An alanine on the face of a helix marks this site, its tiny side chain leaving room among the leucines, tyrosine and lysine around it. It belongs to the target, a restriction system protein Mrr-like N-terminal domain-containing protein from Hyphomicrobiales, and the binder is a nanobody. All structures and binding effects here come from computation, not measurement.

Target sequence: MVNQNRTRETDLVDPALALIAKYGDEDLGLEISILARKLRELVNPTAADLLPLKGRKDDRLSQVIRNLVSHRTLEKKGLATYRTGESLVRGSYVLTEIGKASVKKSWANKLK

Starting nanobody: EVQLVESGGGLVQAGGSLRLSCVASGITLGNKPVAWYRQPPGNERDWVATIYYRLTFYADSVKGRFTVSRDNAKNTLYLQMNSLEPEDTATYYCWDNANDIWGQGTLVTVSS

The predicted pose of the binder on its target:
Amino acid sequence: MVNQNRTRETDLVDPALALIAKYGDEDLGLEISILARKLRELVNPTAADLLPLKGRKDDRLSQVIRNLVSHRTLEKKGLATYRTGESLVRGSYVLTEIGKASVKKSWANKLK
Amino acid sequence: EVQLVESGGGLVQAGGSLRLSCVASGITLGNKPVAWYRQPPGNERDWVATIYYRLTFYADSVKGRFTVSRDNAKNTLYLQMNSLEPEDTATYYCWDNANDIWGQGTLVTVSS
């Protein structure tokens, strides 16, 4: 297989949790369009990530980011809940206790 | 050979400042999670700070006083420690999450 260097949806889980933890409001979380923008700014897109999508104005990386949301990956893993309502124009993610622990465990729990 | 080497420790009076360095060789620190830990005398290692991409995270006990940063050109992680307290006395280690390796440590002693 020739070098397949594109970003996959699973590669976005840890960065997404970190962004929600860093920038999200404790009660309201982090709005999905803000999360998507910050993910794109945070990761280093590969050449494969930047390939245009047929019939759209954006690229493969944008598709992978949308898939993270549309597949409910964070929710299915129990890492975040999707919140809508009152003051939100669009939905947001709020970390669960498991999601918070996952962020801290990745970086704080290497003493043993 | 993958190696992390800490430096910059020493004796400082309470209220003082120190800057620690961690130079990596054999790996590129880049966007990977890299952390500072500390081990107070007679105690276990405690997490201090982590940098992942350009995101920074801090233990509550050091937030506002310590700053972690990275210089990719020098492949070096820094910890700026301000407003030092006697409770900050410890051997400070850097840790690379991806390879699960530790430096040798650098001793910081804060006198009252």
């Amino acid at each position: 297989m020739v070098n397949q260097n594109r970003t996959r949806e699973t590669d976005l889980v840890d960065p997404a949790l970190a962004l929600i933890a860093k920038y999200g409001d404790e009660d309201l979380g982090l709005e999905i369009s803000i999360l998507a923008r910050k993910l794109r700014e945070l990761v280093n897109p590969t050449a494969a990530d930047l390939l245009p999508l047929k019939g759209r104005k954006d690229d493969r990386l944008s598709q992978v980011i949308r898939n993270l949301v549309s597949h409910r990956t964070l929710e299915k893993k129990g890492l975040a809940t999707y919140r809508t309502g009152e003051s939100l124009v669009r939905g947001s993610y709020v970390l669960t206790e498991i999601g918070k622990a996952s962020v801290k465990k990745s970086w704080a729990n290497k003493l043993k | 050979e993958v190696q992390l080497v800490e430096s910059g420790g020493g004796l400082v009076q309470a209220g003082g400042s120190l800057r620690l360095s961690c130079v990596a060789s054999g790996i590129t620190l880049g966007n990977k999670p890299v952390a500072w830990y500390r081990q107070p005398p007679g105690n276990e290692r405690d997490w201090v700070a982590t940098i992942y991409y350009r995101l920074t995270f801090y233990a509550d006990s050091v937030k506002g006083r310590f700053t972690v940063s990275r210089d990719n050109a020098k492949n070096t992680l820094y910890l700026q420690m301000n407003s030092l307290e006697p409770e900050d006395t410890a051997t400070y280690y850097c840790w690379d999450n991806a390879n699960d390796i530790w430096g040798q440590g650098t001793l910081v002693t804060v006198s009252s």

Numbering is sequential along each chain, not by an antibody scheme. In the starting design, the first baseline, CDR2 lies against the target's A18, L19, K22, Y23 and L42, while all the CDRs reach the target's W107.

The first variant combines N31→D in CDR1 with T50→G and L55→Y in CDR2, and its predicted affinity is lower. In the baseline, N31 grazes the target's N44, T50 rests on W107, and L55 sits among A18, L19, Y23 and L42. The variant cannot be placed reliably. Tyrosine may crowd the leucine's pocket, but the edits cannot be judged separately.

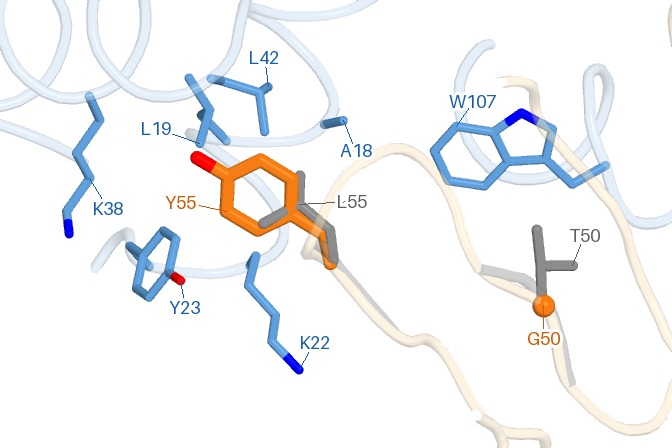
L55→Y and T50→G near target A18, L42 and W107, with old side chains gray, new ones orange and target residues blue. Each close-up shows one of several predicted models, with close polar atoms joined by dashes; the text follows the consensus of the predictions, so the two can differ.

L55→G alone is also expected to hurt. No dependable pose emerges, and glycine has no side chain to offer the target's A18, L19, Y23 and L42, which suggests that covering this hydrophobic patch matters.

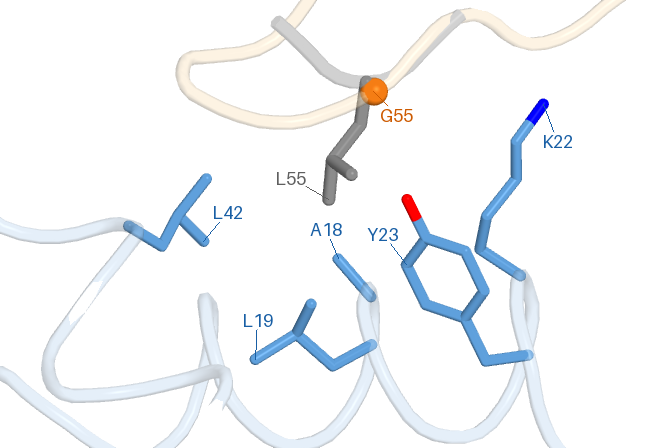
L55→G on the baseline pose, beside target A18, L19, Y23 and L42.

Pairing F57→I in CDR2 with W95→F in CDR3 scores below the baseline. F57 lies against the target's A18, K22 and W107, and W95 against W107 and K110. Both replacements are smaller and may loosen this packing, though the new pose is too uncertain to tell.

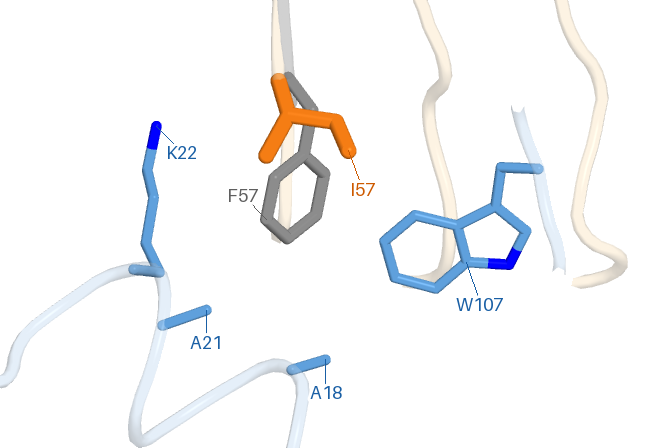
F57→I on the baseline pose, near target A18, K22 and W107.

With Y52→V in CDR2 and W95→F and D100→Y in CDR3, predicted affinity is higher, and this variant becomes the baseline. The pose shifts. Position 52 keeps the target's A18 but trades W107 for D14, and F95 has no steady partner. Where D100 only brushed the target's K110, Y100 lies against it and forms a hydrogen bond, as a ring bearing a hydroxyl can do with lysine. The binder's T50 and F57 also leave W107, while its P33 reaches D14, and framework residues Y37 and W47 engage the target's K105 backbone and K104, respectively. The gain belongs to the edits as a group.

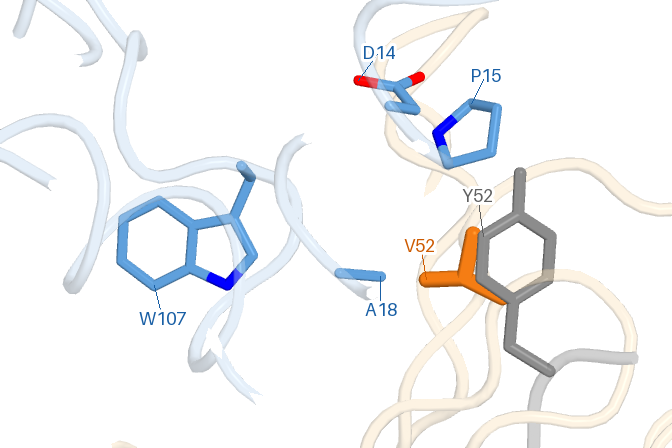
Y52→V with target D14, P15, A18 and W107.

A35→F in CDR1, together with Y53→Q and F57→Y in CDR2, is predicted to impair binding severely. In the baseline, A35 has no steady contact, Y53 covers the target's P15, L42 and V43, and F57 meets A18, A21, K22 and V103. Added bulk at 35 or more polar groups on these largely nonpolar surfaces could be responsible, but there is no reliable pose to decide.

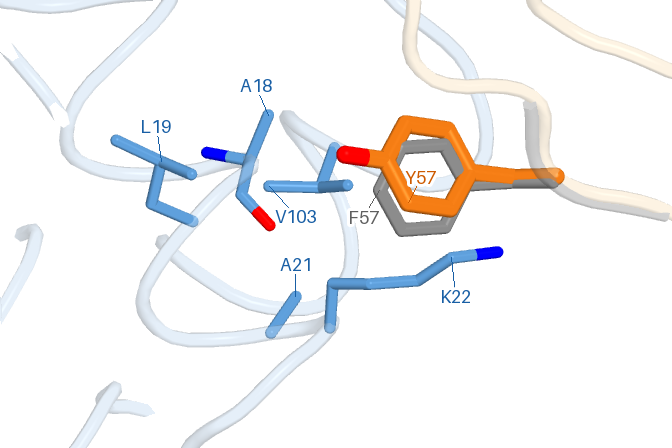
F57→Y on the baseline pose, among target A18, A21, K22 and V103.

A variant carrying A35→K, L55→F and Y100→F scores far below the baseline. Its placement is unresolved. It introduces a charge at 35, puts a rigid ring where leucine fits the target's A18, L19 and L42, and removes the hydroxyl available for bonding to K110. Any of these might contribute.

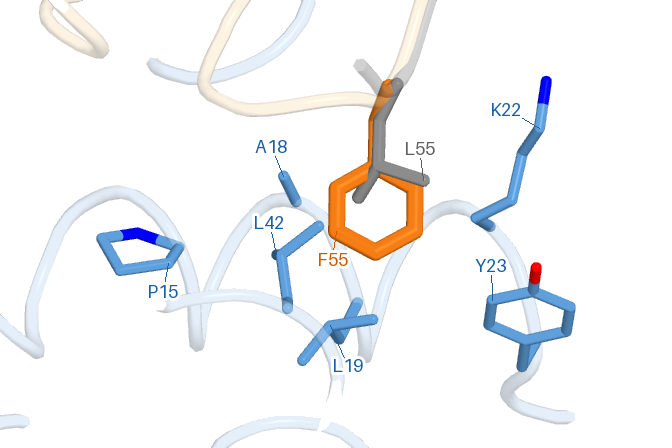
L55→F on the baseline pose, facing target A18, L19 and L42.

For T50→Y with N97→M in CDR3, predicted affinity is much lower. T50 now hydrogen-bonds to the target's K104 backbone, and N97 skims W107 and N109. The variant finds no convincing pose, perhaps because larger side chains obstruct a close approach to this segment.

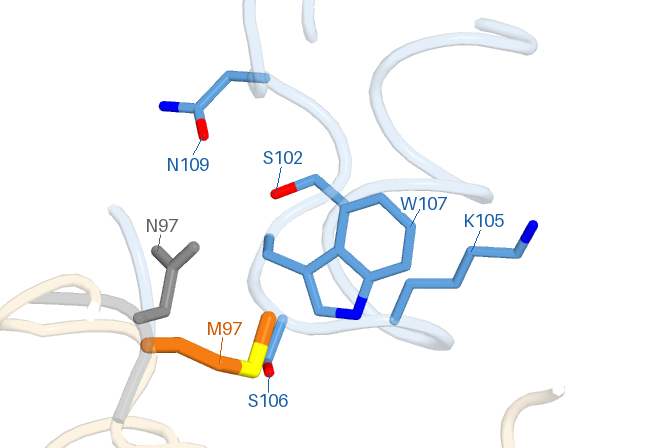
N97→M on the baseline pose, near target K105, W107 and N109.

The single CDR2 edit R54→Y is expected to hurt badly. Arginine hydrogen-bonds to the backbone of the target's E41 and leans on L42. The variant's contacts are uncertain, but a stiff ring probably cannot replace a flexible chain tipped with hydrogen-bond donors.

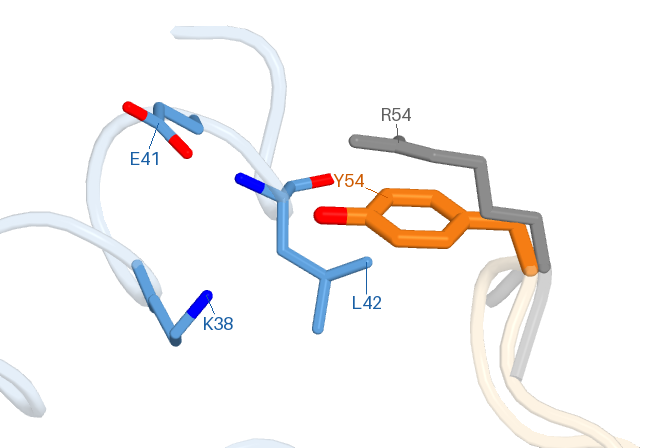
R54→Y on the baseline pose, beside target K38, E41 and L42.

N97→S is predicted to improve binding and is carried forward. Asparagine made only glancing contact with the target's W107 and N109, whereas serine settles against K105. The binder's W47, T50 and F95 gain packing with S106, K104 and A108, respectively. The shorter side chain seems to let this whole face sit closer.

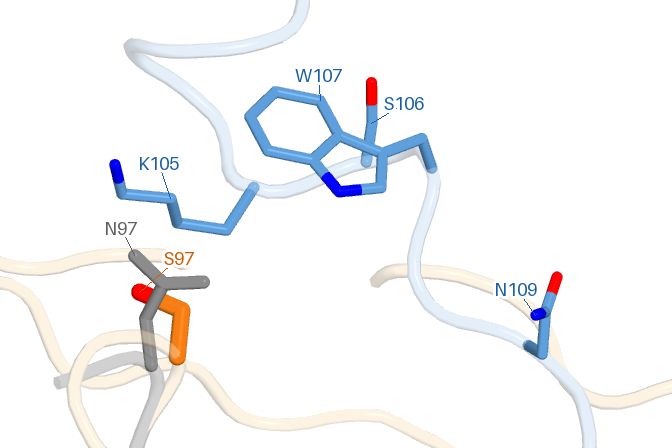
N97→S with target K105, S106, W107 and N109.

Together, L55→V, F57→Q and S97→Q score far below the new baseline. No trustworthy pose remains. Valine has less reach toward the target's L19 and L42, glutamine at 57 brings an amide to A18, A21 and V103, and glutamine at 97 adds length beside K105. Each is a plausible cost.

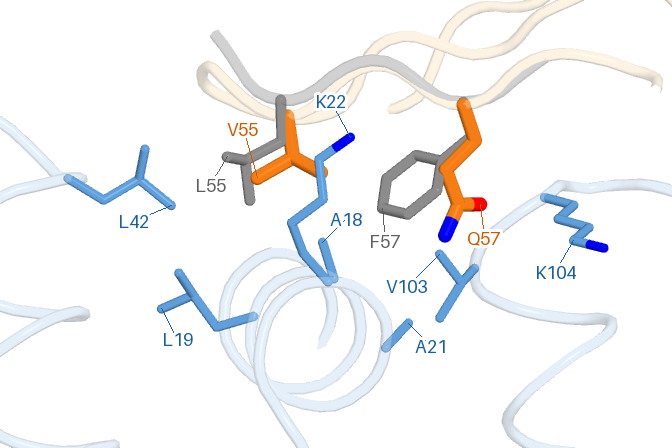
F57→Q and L55→V on the baseline pose, near target A18, L19, L42 and V103.

With L55→M alone, predicted affinity is much lower. Methionine is hydrophobic too, yet the variant has no well-defined pose. The pocket formed by the target's A18, L19 and L42 appears to select for leucine's branched shape as well as its nonpolar character.

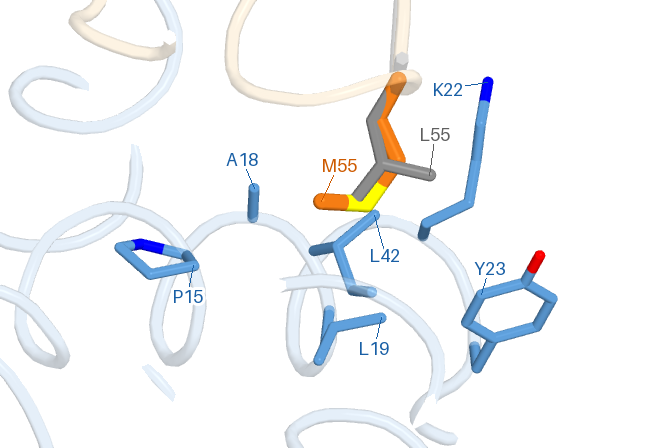
L55→M on the baseline pose, among target A18, L19 and L42.

T50→P is predicted to impair binding greatly. Threonine both touches the target's K104 and bonds to its backbone. Proline cannot donate a hydrogen bond and may distort the binder's strand, although no reliable structure confirms this.

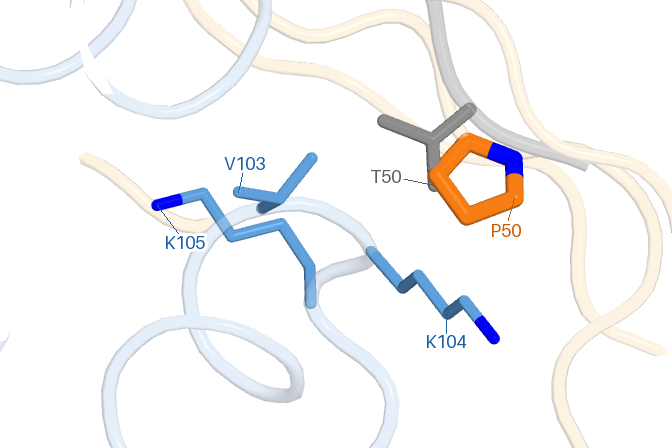
T50→P on the baseline pose, beside target V103, K104 and K105.

The combination of T50→D, F57→Y and Y100→F scores far below the baseline. The nanobody adopts a different pose. D50 leaves the target's K104 to touch I34 and form salt bridges with R37 and K38. Y57 moves from the A18 patch to the target's Y23, L30 and I34, bonding to the G29 and E31 backbone. Position 100 has no steady contact in either design. Attractive contacts on another surface evidently need not repay the loss of the original ones.

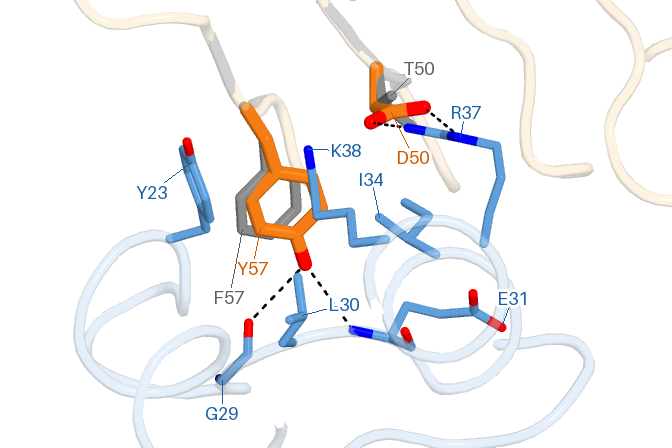
F57→Y and T50→D, with the old binder laid onto the new pose, near target Y23, I34, R37 and K38.

In CDR1, P33→Y is expected to hurt considerably. Proline fits against the target's D14 and K105, where a broad aromatic ring may lack room. The variant's own position is uncertain.

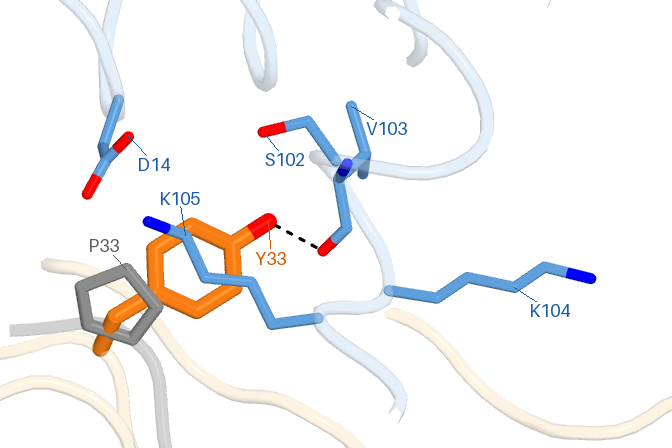
P33→Y with target D14, V103 and K105.

P33→M paired with F57→I scores above the baseline and replaces it. Methionine keeps the target's D14 and K105 and adds V103, perhaps bending where tyrosine could not. I57 retains A18 and K22 but gives up A21 and V103. The binder's T50 moves its hydrogen bond from the K104 backbone to that of V103, V52 gains P15, and L55 gains K22, while W47 loses its bond to K104 and its contact with S106. Neither edit is isolated, and F57→I appeared earlier in a losing pair, so its effect may depend on context.

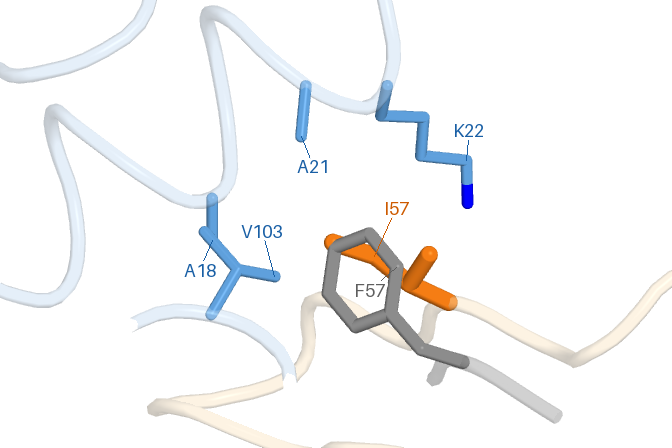
F57→I with target A18, A21, K22 and V103.

N31→H leaves predicted affinity essentially unchanged and is not kept. Both side chains merely graze the target's N44, as suits a position at the rim. New contacts elsewhere, from the binder's E44 to N109 and its R54 to L42, bring no clear benefit.

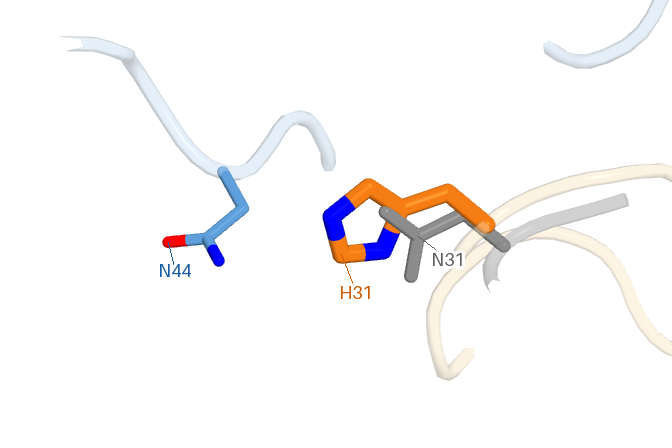
N31→H beside target N44.

With Y53→V and T56→G, predicted affinity is lower. Valine keeps the target's L42 but loses P15 and V43, whereas glycine preserves the hydrogen bond from the binder's backbone to K22. The lost ring is the likelier cause, though it is not tested alone. Added contacts from the binder's V52 and R54 do not compensate.

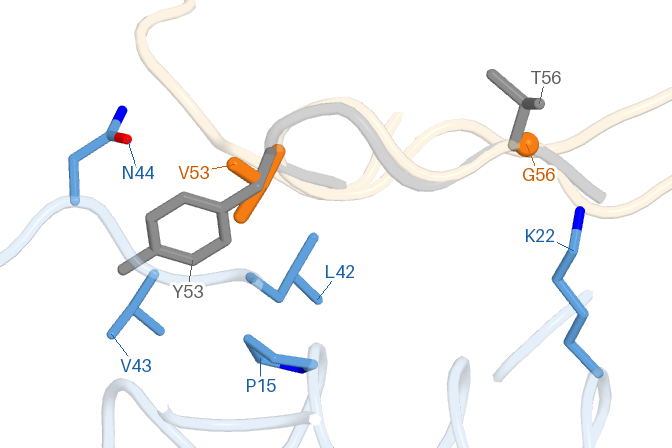
Y53→V and T56→G with target P15, K22, L42 and V43.

The best design overall carries P33→M, Y52→V, F57→I, W95→F, N97→S and D100→Y. Its predicted affinity is far higher than that of the start, and its interface is modelled with confidence.

Final nanobody: EVQLVESGGGLVQAGGSLRLSCVASGITLGNKMVAWYRQPPGNERDWVATIVYRLTIYADSVKGRFTVSRDNAKNTLYLQMNSLEPEDTATYYCFDSANYIWGQGTLVTVSS

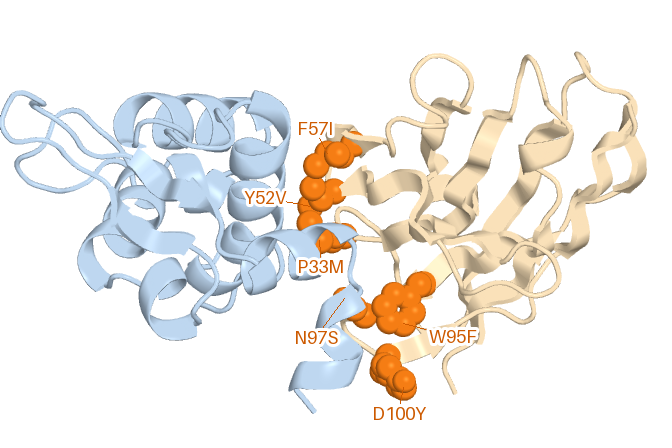
The final complex, with the target pale blue, the binder pale orange and side chains that differ from the start as orange spheres.

The predictions favor a binder that covers the nonpolar patch around the target's A18 and lies close along V103 to K105, with no need to keep hold of W107. On the patch, they favor leucine at binder position 55, a tyrosine at 53 spanning P15, L42 and V43, and, in this combination, compact hydrophobic residues at 52 and 57. Arginine is preferred to tyrosine at 54, although it has no steady contact in the final model. Along the second surface, they favor a flexible nonpolar chain at 33, a small hydrogen-bond donor at 50 and serine at 97, supported by A35, Y37, W47 and F95, with Y100 against the target's N109. They disfavor reshaping L55, tyrosine at 33 and proline at 50. On the weaker evidence of combined edits, they also disfavor bulk or charge at 35 and 50, and polar groups at 57.